The target is an ATP-dependent DNA ligase family protein from Micrococcaceae, possibly a single domain of it.

Target sequence: MKWDGFRTVCLVGTGGVSLMSRQNKDLGRYFPDLVVAAAEQIPPGCVVDGEAVIWSGGRLDFDALQRRLVTSKAALPALVRELPASFVAFDVLAVAGHDTRMVPLSERRALLEELARDWSAPLTSPP

The starting design is a helical minibinder of 81 residues: QEEIKEKFVKRARRYMRIFYFAFRILFGGDSDEEEAEKFVSKIEKKLEELKNGDSEEEFKKFLAEMAEKFAEFYEEQKKKR

The predicted pose of the binder on its target:
Amino acid sequence: MKWDGFRTVCLVGTGGVSLMSRQNKDLGRYFPDLVVAAAEQIPPGCVVDGEAVIWSGGRLDFDALQRRLVTSKAALPALVRELPASFVAFDVLAVAGHDTRMVPLSERRALLEELARDWSAPLTSPP
Amino acid sequence: QEEIKEKFVKRARRYMRIFYFAFRILFGGDSDEEEAEKFVSKIEKKLEELKNGDSEEEFKKFLAEMAEKFAEFYEEQKKKR
């Protein structure tokens, strides 16, 4: 089933945060709200797999998400305030620069839960 | 000033908790836990030495250096295997 979001890998480094799409494009310019949150709440050296989504009216709003990509730099702050984004994390791909992809799923889920324990919006992790 | 320091100290402690938790998953059973506890204690001591007058940039630098030290420690533990 198709999800109503952009599949996005969040890479947090000492030089900043990258939000990489499936098409290997950096979406960070369009999601400053997510970049700021990741920089504050995810340790450097971590890579988190998830989806960028927008909630509107109690539902996921894919049209609002697509508007981010076509909104000018000048208009973007207003759009962010009106239709804030969320990042829904579902896997951890690296911690402290160490690749965790070969770690068993149960342990990667424990890592994600520990990482997300004190998260606040717009970062979230479904149970 | 004091509020800024407290915010970064909370963040640093959270990061140490996460990195130590991950260390246990990645290297548990084959690691010297006593050595790992001593390593964490050294970082904790440096964290307690942060001053209220330090800039936000200095606090961010501390967080980055802490992450690098954990990465180095992970590599050292990996090589012992």

The site on the target combines a nonpolar surface (Ile42, Pro43, Pro44, Val95, Ala96, Leu111, Leu115) with the acidic Glu40, Glu114 and Asp118 and a loop carrying His98 and Thr100. The binder meets it with helices 1 and 3. All structures and mutation effects here are computed predictions, not measurements. Each variant is built on, and compared with, the best design so far, called the incumbent.

## Variant 1

E75L and K78Y, in helix 3, have a strongly negative predicted effect. Binder position 75 makes no steady contact before or after, and Tyr78 loses the lysine's glancing touch on target His98. These small local changes hardly explain the drop, although binder Ala67 also leaves target Pro44, and binder Tyr74 leaves target Ala96.

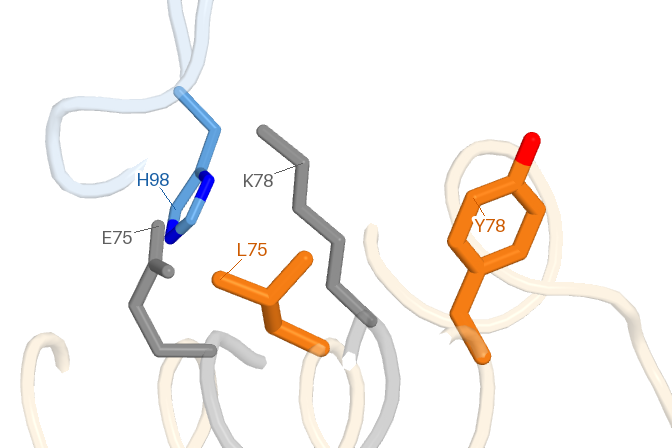
E75L and K78Y near target His98, with old side chains in gray, new ones in orange and target residues in blue. These views use one predicted model apiece and draw its polar contacts as dashes; the discussion ignores those that don't recur across predictions.

## Variant 2

With F19Y and E75D, the predicted effect is positive. In helix 1, Tyr19 still lies against target Pro43 and Ala96, gives up Val95, and hydrogen-bonds to the backbone of Pro44, as its added hydroxyl allows. The shorter acid, binder Asp75, gains a hydrogen bond to target His98. Either bond could contribute. This variant becomes the incumbent, and both mutations carry forward.

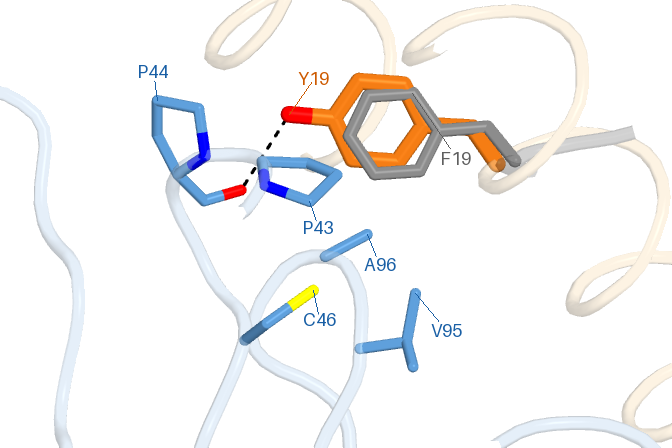
F19Y beside target Pro43, Pro44, Val95 and Ala96.

## Variant 3

The predicted effect of Y15L and Y74S is sharply negative, and no reliable bound arrangement emerges. In the incumbent, binder Tyr15 covers target Gln41 through Pro44 and hydrogen-bonds to the Glu40 backbone, while binder Tyr74 rests on target Ala96 and His98. Removing both rings probably takes support from both helices at once.

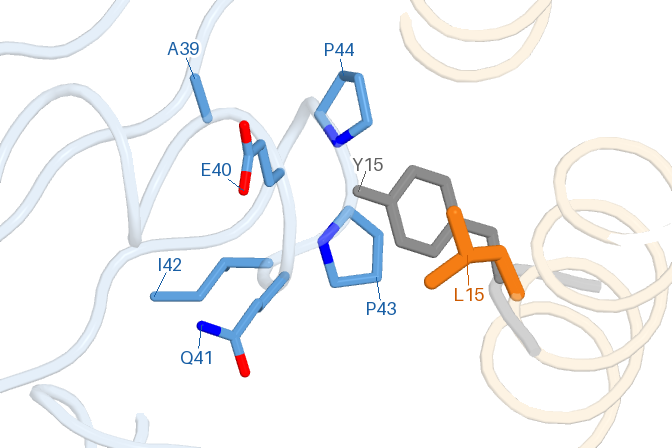
Y15L with target residues Ala39 through Pro44.

## Variant 4

L26F, A71M and K78I give a negative predicted effect. Binder Phe26 extends the leucine's contact with target Thr100 to His98, Val103 and Leu111. In helix 3, Met71 and Ile78 turn marginal contacts into packing on target Ala96 and His98, respectively. Meanwhile, binder Arg11, Arg14 and Tyr15 rearrange their contacts, suggesting that the added bulk may shift helix 1.

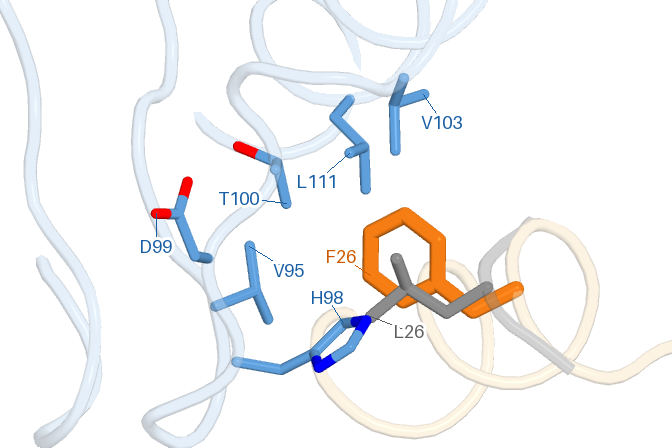
L26F among target His98, Thr100, Val103 and Leu111.

## Variant 5

For Y15V, A22L and L26V, all in helix 1, the predicted effect is large and negative. Of the tyrosine's contacts, binder Val15 retains only target Pro43. Binder Leu22 keeps target Val95 but trades Leu111 for Thr100, and binder Val26 leaves Thr100 and only grazes Val103. Lost coverage at position 15 is a plausible cause, though the mutations are not separated.

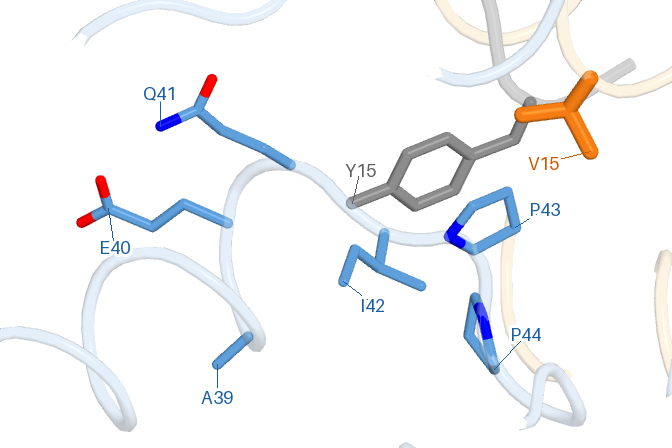
Y15V facing target Glu40 through Pro44.

## Variant 6

R17Q, L26H and A71P together have a strongly negative predicted effect, leaving the binder without a dependable placement. Binder Gln17 lacks the charge that paired the arginine with target Glu114 and Asp118. Binder His26 is more polar than the leucine that lay on target Thr100, and Pro71 may distort helix 3 where it passes target Ala96 and His98. Any of these could be responsible.

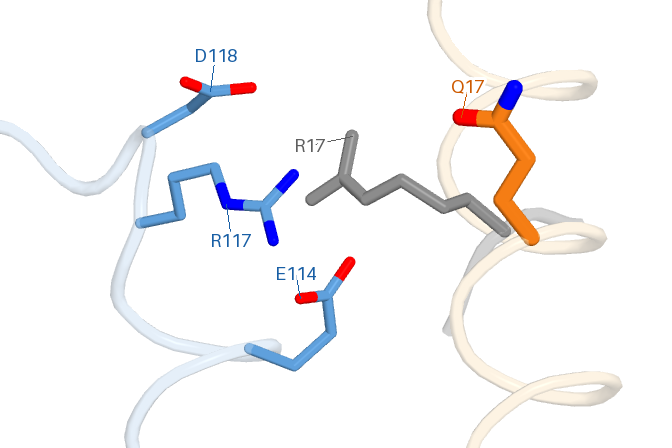
R17Q near target Glu114, Arg117 and Asp118.

## Variant 7

Combining F27Q with Y74S makes the predicted effect heavily negative. Binder Phe27 only brushed target His98, and glutamine has no steady contact. Binder Ser74 still reaches His98 but loses target Ala96, and the bond from binder Asp75 to His98 disappears. Serine is probably too small to replace the ring, although losing Phe27 could also affect the binder's own packing.

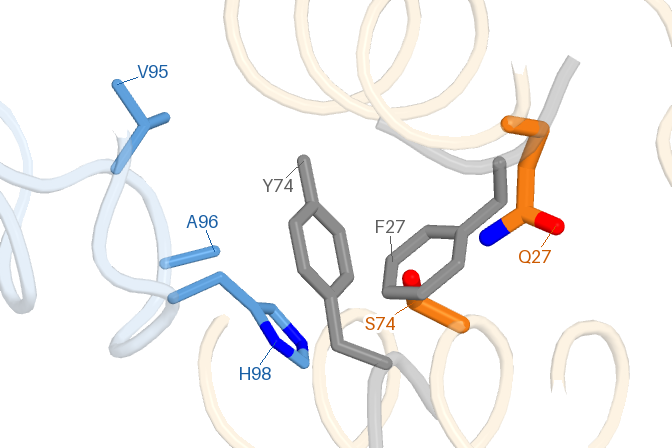
Y74S and F27Q beside target Val95, Ala96 and His98.

## Variant 8

A22N and A67N have a markedly negative predicted effect. Binder Asn22 meets target Val95 and Leu111, and binder Asn67 meets target Pro44, just as the alanines did, so the contacts alone do not explain the result. One likely cost is pressing larger, polar amides against nonpolar side chains that offer no hydrogen-bond partner.

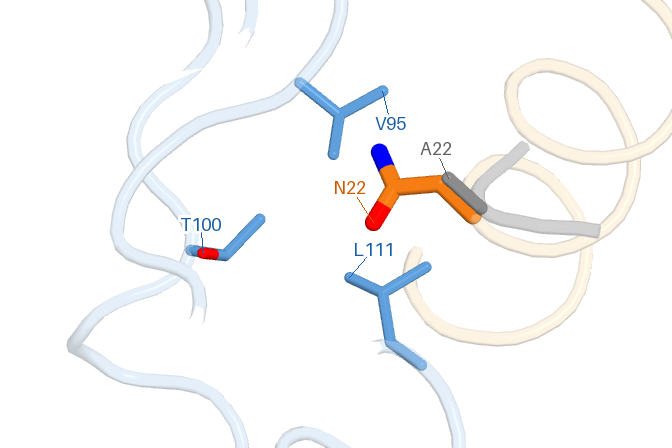
A22N among target Val95, Thr100 and Leu111.

## Variant 9

The predicted effect of Y15W, I18Y and F21K is about neutral, and the incumbent stays. Binder Trp15 covers target Ile42, Pro43 and Pro44 without the bond to Glu40. Binder Tyr18 keeps target Pro43 and Leu115, adds Val95, Leu111 and Glu114, and bonds to the Leu111 backbone. Binder Lys21 gives up target Ala110 and Leu111 and forms a salt bridge with Glu114, close to the like-charged Arg117. Gains at position 18 may offset losses at 21.

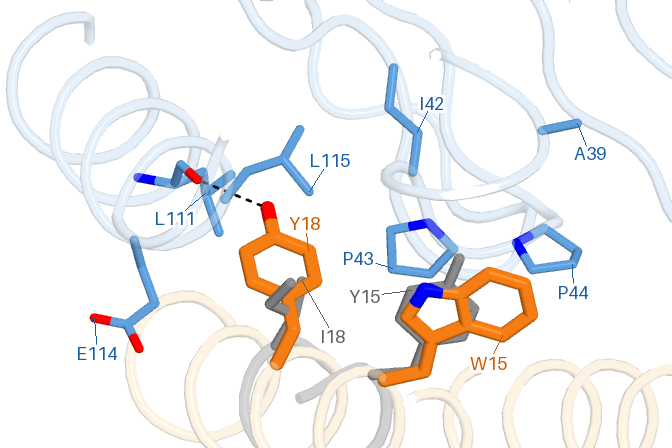
Y15W and I18Y with target Ile42, Pro43, Pro44, Leu111, Glu114 and Leu115.

## Variant 10

R11K, A22D and F27K produce a large negative predicted effect, with no trustworthy model of the complex. Binder Arg11 had bonded to the backbone of target Glu40, and binder Phe27 had skimmed target His98. Chemically, the most suspect change is binder Asp22, which puts a charge where alanine sat against the nonpolar target Val95 and Leu111.

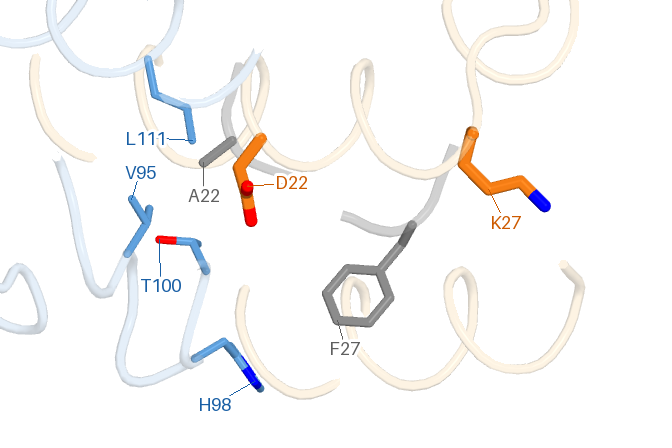
A22D and F27K near target Val95, His98, Thr100 and Leu111.

## Variant 11

With R11L and R17W, the predicted effect is negligible, so neither is kept. Binder Leu11 loses the backbone bond to target Glu40 and scarcely reaches that residue. Binder Trp17 hydrogen-bonds to target Glu114 but gives up the salt bridges to Glu114 and Asp118. Two things may compensate: a positive charge no longer sits beside target Arg117, and binder Arg14 now pairs with Asp118.

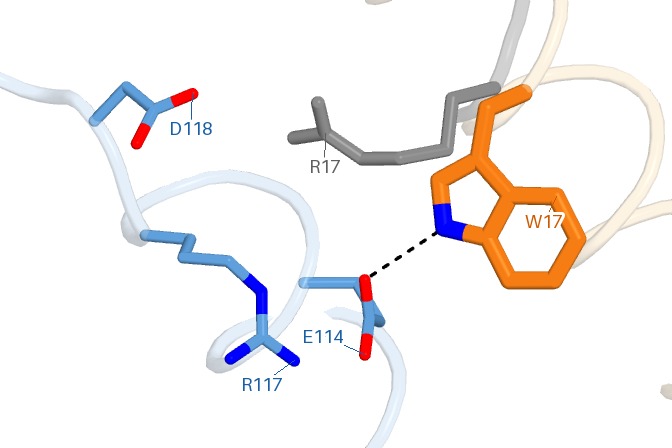
R17W beside target Glu114, Arg117 and Asp118.

## Variant 12

F21V, A64Q and Y74I have a negative predicted effect. Binder Val21 keeps target Glu114 but loses Ala110 and Leu111, while binder Ile74 keeps target His98 but loses Ala96. Binder Gln64 stays on target Thr14 and adds a bond to its backbone. That gain apparently does not make up for the surface the two rings covered.

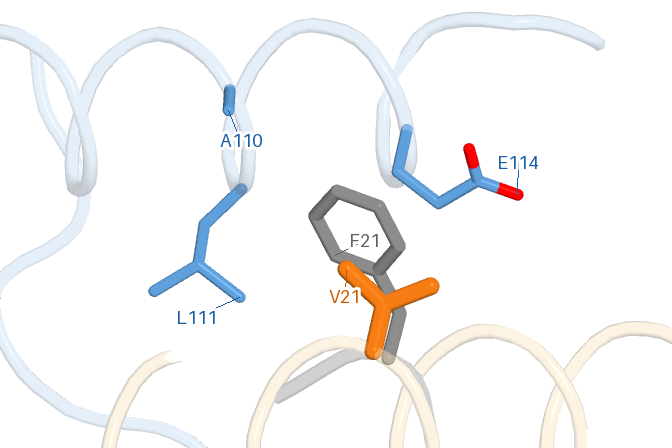
F21V with target Ala110, Leu111 and Glu114.

## Variant 13

The predicted effect is strongly negative for L26Y, Y74G and D75Y. Binder Tyr26 spreads from target Thr100 to His98 and Val103 and bonds to the Asp99 backbone. In helix 3, however, Gly74 and Tyr75 hardly reach target His98, so the packing at 74 and the hydrogen bond at 75 are both gone. Glycine may also destabilize the helix.

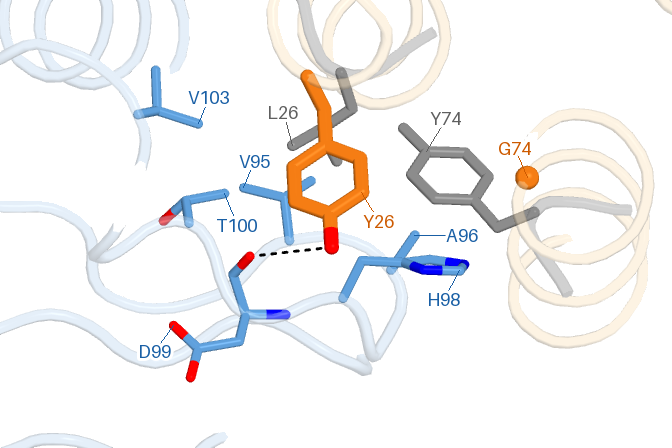
L26Y and Y74G around target Ala96, His98, Asp99, Thr100 and Val103.

## Variant 14

R11E and R14H yield a negative predicted effect. Both binder arginines lose their bonds to the backbone of target Glu40. Binder Glu11 makes only marginal contact, and binder His14 leaves target Asp118 and bonds to the Glu114 backbone. Removing positive charge and adding an acid probably suits this acidic edge of the site poorly.

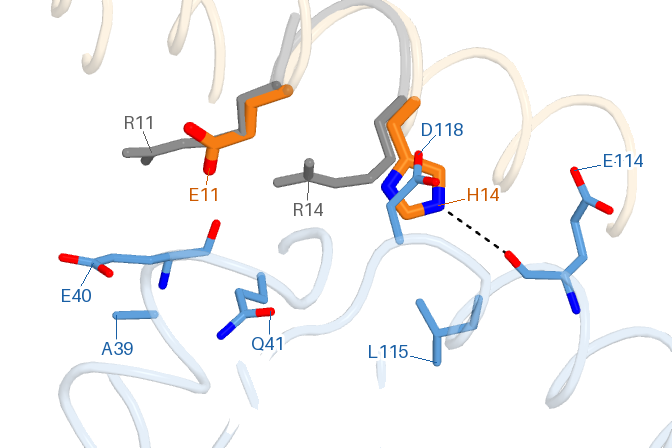
R14H and R11E near target Glu40, Glu114 and Asp118.

## Variant 15

For R11K, R14L and A67R, the predicted effect is steeply negative. Binder Lys11 swaps a backbone bond for a salt bridge with target Glu40, while binder Leu14 loses both Glu40 and Asp118. Binder Arg67 still meets target Pro44, but its bulk may push the partners apart, since binder Ala64 leaves target Thr14 and binder Tyr15 loses target Glu40 and Ile42.

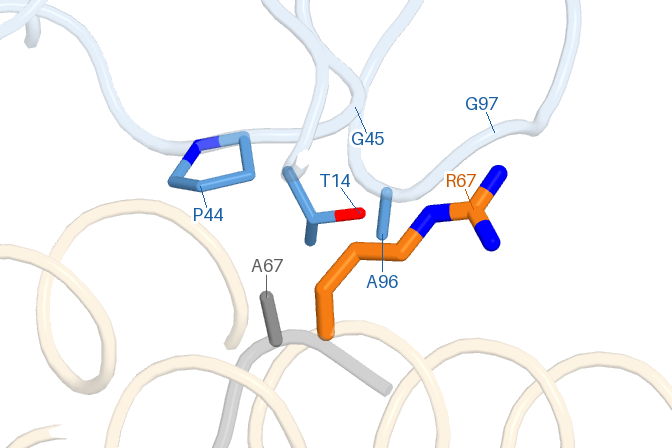
A67R beside target Thr14, Pro44 and Ala96.

## Variant 16

F8Y, Y15F and Y20M, all in helix 1, have a positive predicted effect. Binder positions 8 and 20 make no steady target contact before or after. Binder Phe15 keeps the packing on target Gln41 through Pro44, although both it and binder Arg14 lose their bonds to the Glu40 backbone. The ring therefore seems to matter more than the hydroxyl, but the contacts do not explain the gain. All three mutations carry forward into the new incumbent.

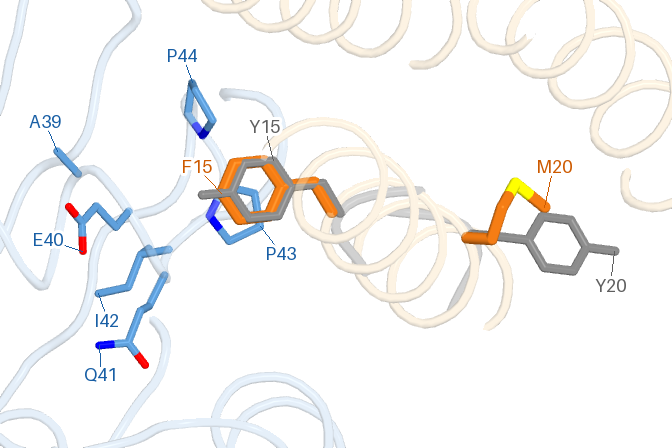
Y15F and Y20M, shown with target Ala39 through Pro44.

## Variant 17

R17M and I18R have a negative predicted effect. Binder Met17 makes no steady contact. Binder Arg18 takes over the salt bridges to target Glu114 and Asp118, along with the proximity to Arg117, and still lies on Pro43 and Leu115. Placing a charge against those nonpolar residues may be the cost, and binder Ala22 also loses target Leu111.

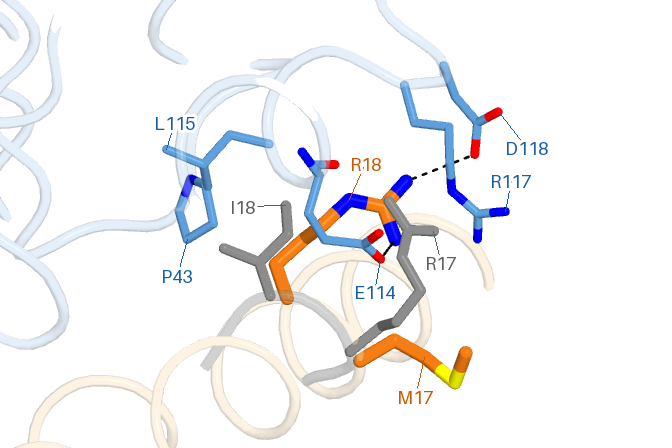
I18R and R17M among target Pro43, Glu114, Leu115, Arg117 and Asp118.

## The resulting design

Variant 16 is the best design overall. It carries F8Y, Y15F, F19Y, Y20M and E75D, and its predicted interface is confident and better than that of the start.

Final sequence: QEEIKEKYVKRARRFMRIYMFAFRILFGGDSDEEEAEKFVSKIEKKLEELKNGDSEEEFKKFLAEMAEKFAEFYDEQKKKR

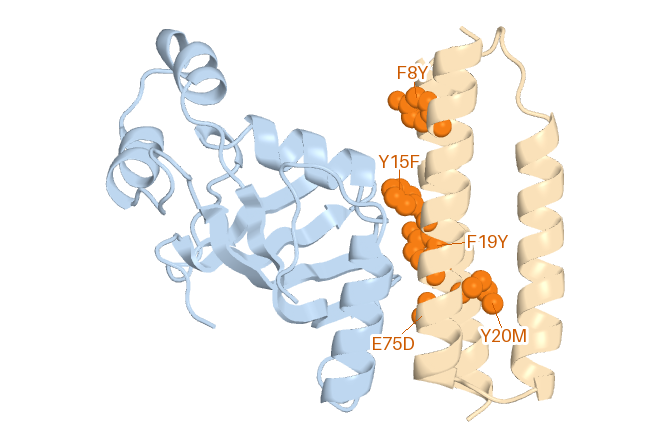
The whole final complex, with the target in pale blue, the binder in pale orange and side chains that differ from the start as orange spheres.

## What the target wants

Every variant combines mutations, so preferences at single positions are inferences. The predictions favor a largely nonpolar face on binder helix 1, with an aromatic ring at 15 over target Gln41 through Pro44, an uncharged residue at 18 on Pro43 and Leu115, and tyrosine at 19 reaching the Pro44 backbone. Helix 3 does best with Tyr74 across target Ala96 and His98. Binder Asp75 can add a hydrogen bond to His98.

Binder positions 22, against target Val95 and Leu111, and 67, against target Pro44, appear to need a small nonpolar side chain such as alanine. Binder Leu26 fares better than any replacement tried. Binder Phe21 suits target Ala110 and Leu111, though lysine is tolerated alongside Trp15 and Tyr18.

Near the target's acidic residues, the predictions favor keeping binder Arg14, while Arg11 and Arg17 can give way to leucine and tryptophan together at little cost. They disfavor nonaromatic residues at binder positions 15 and 74, bulk or polarity at 22 and 67, a charge at 18, and probably proline or glycine within helix 3.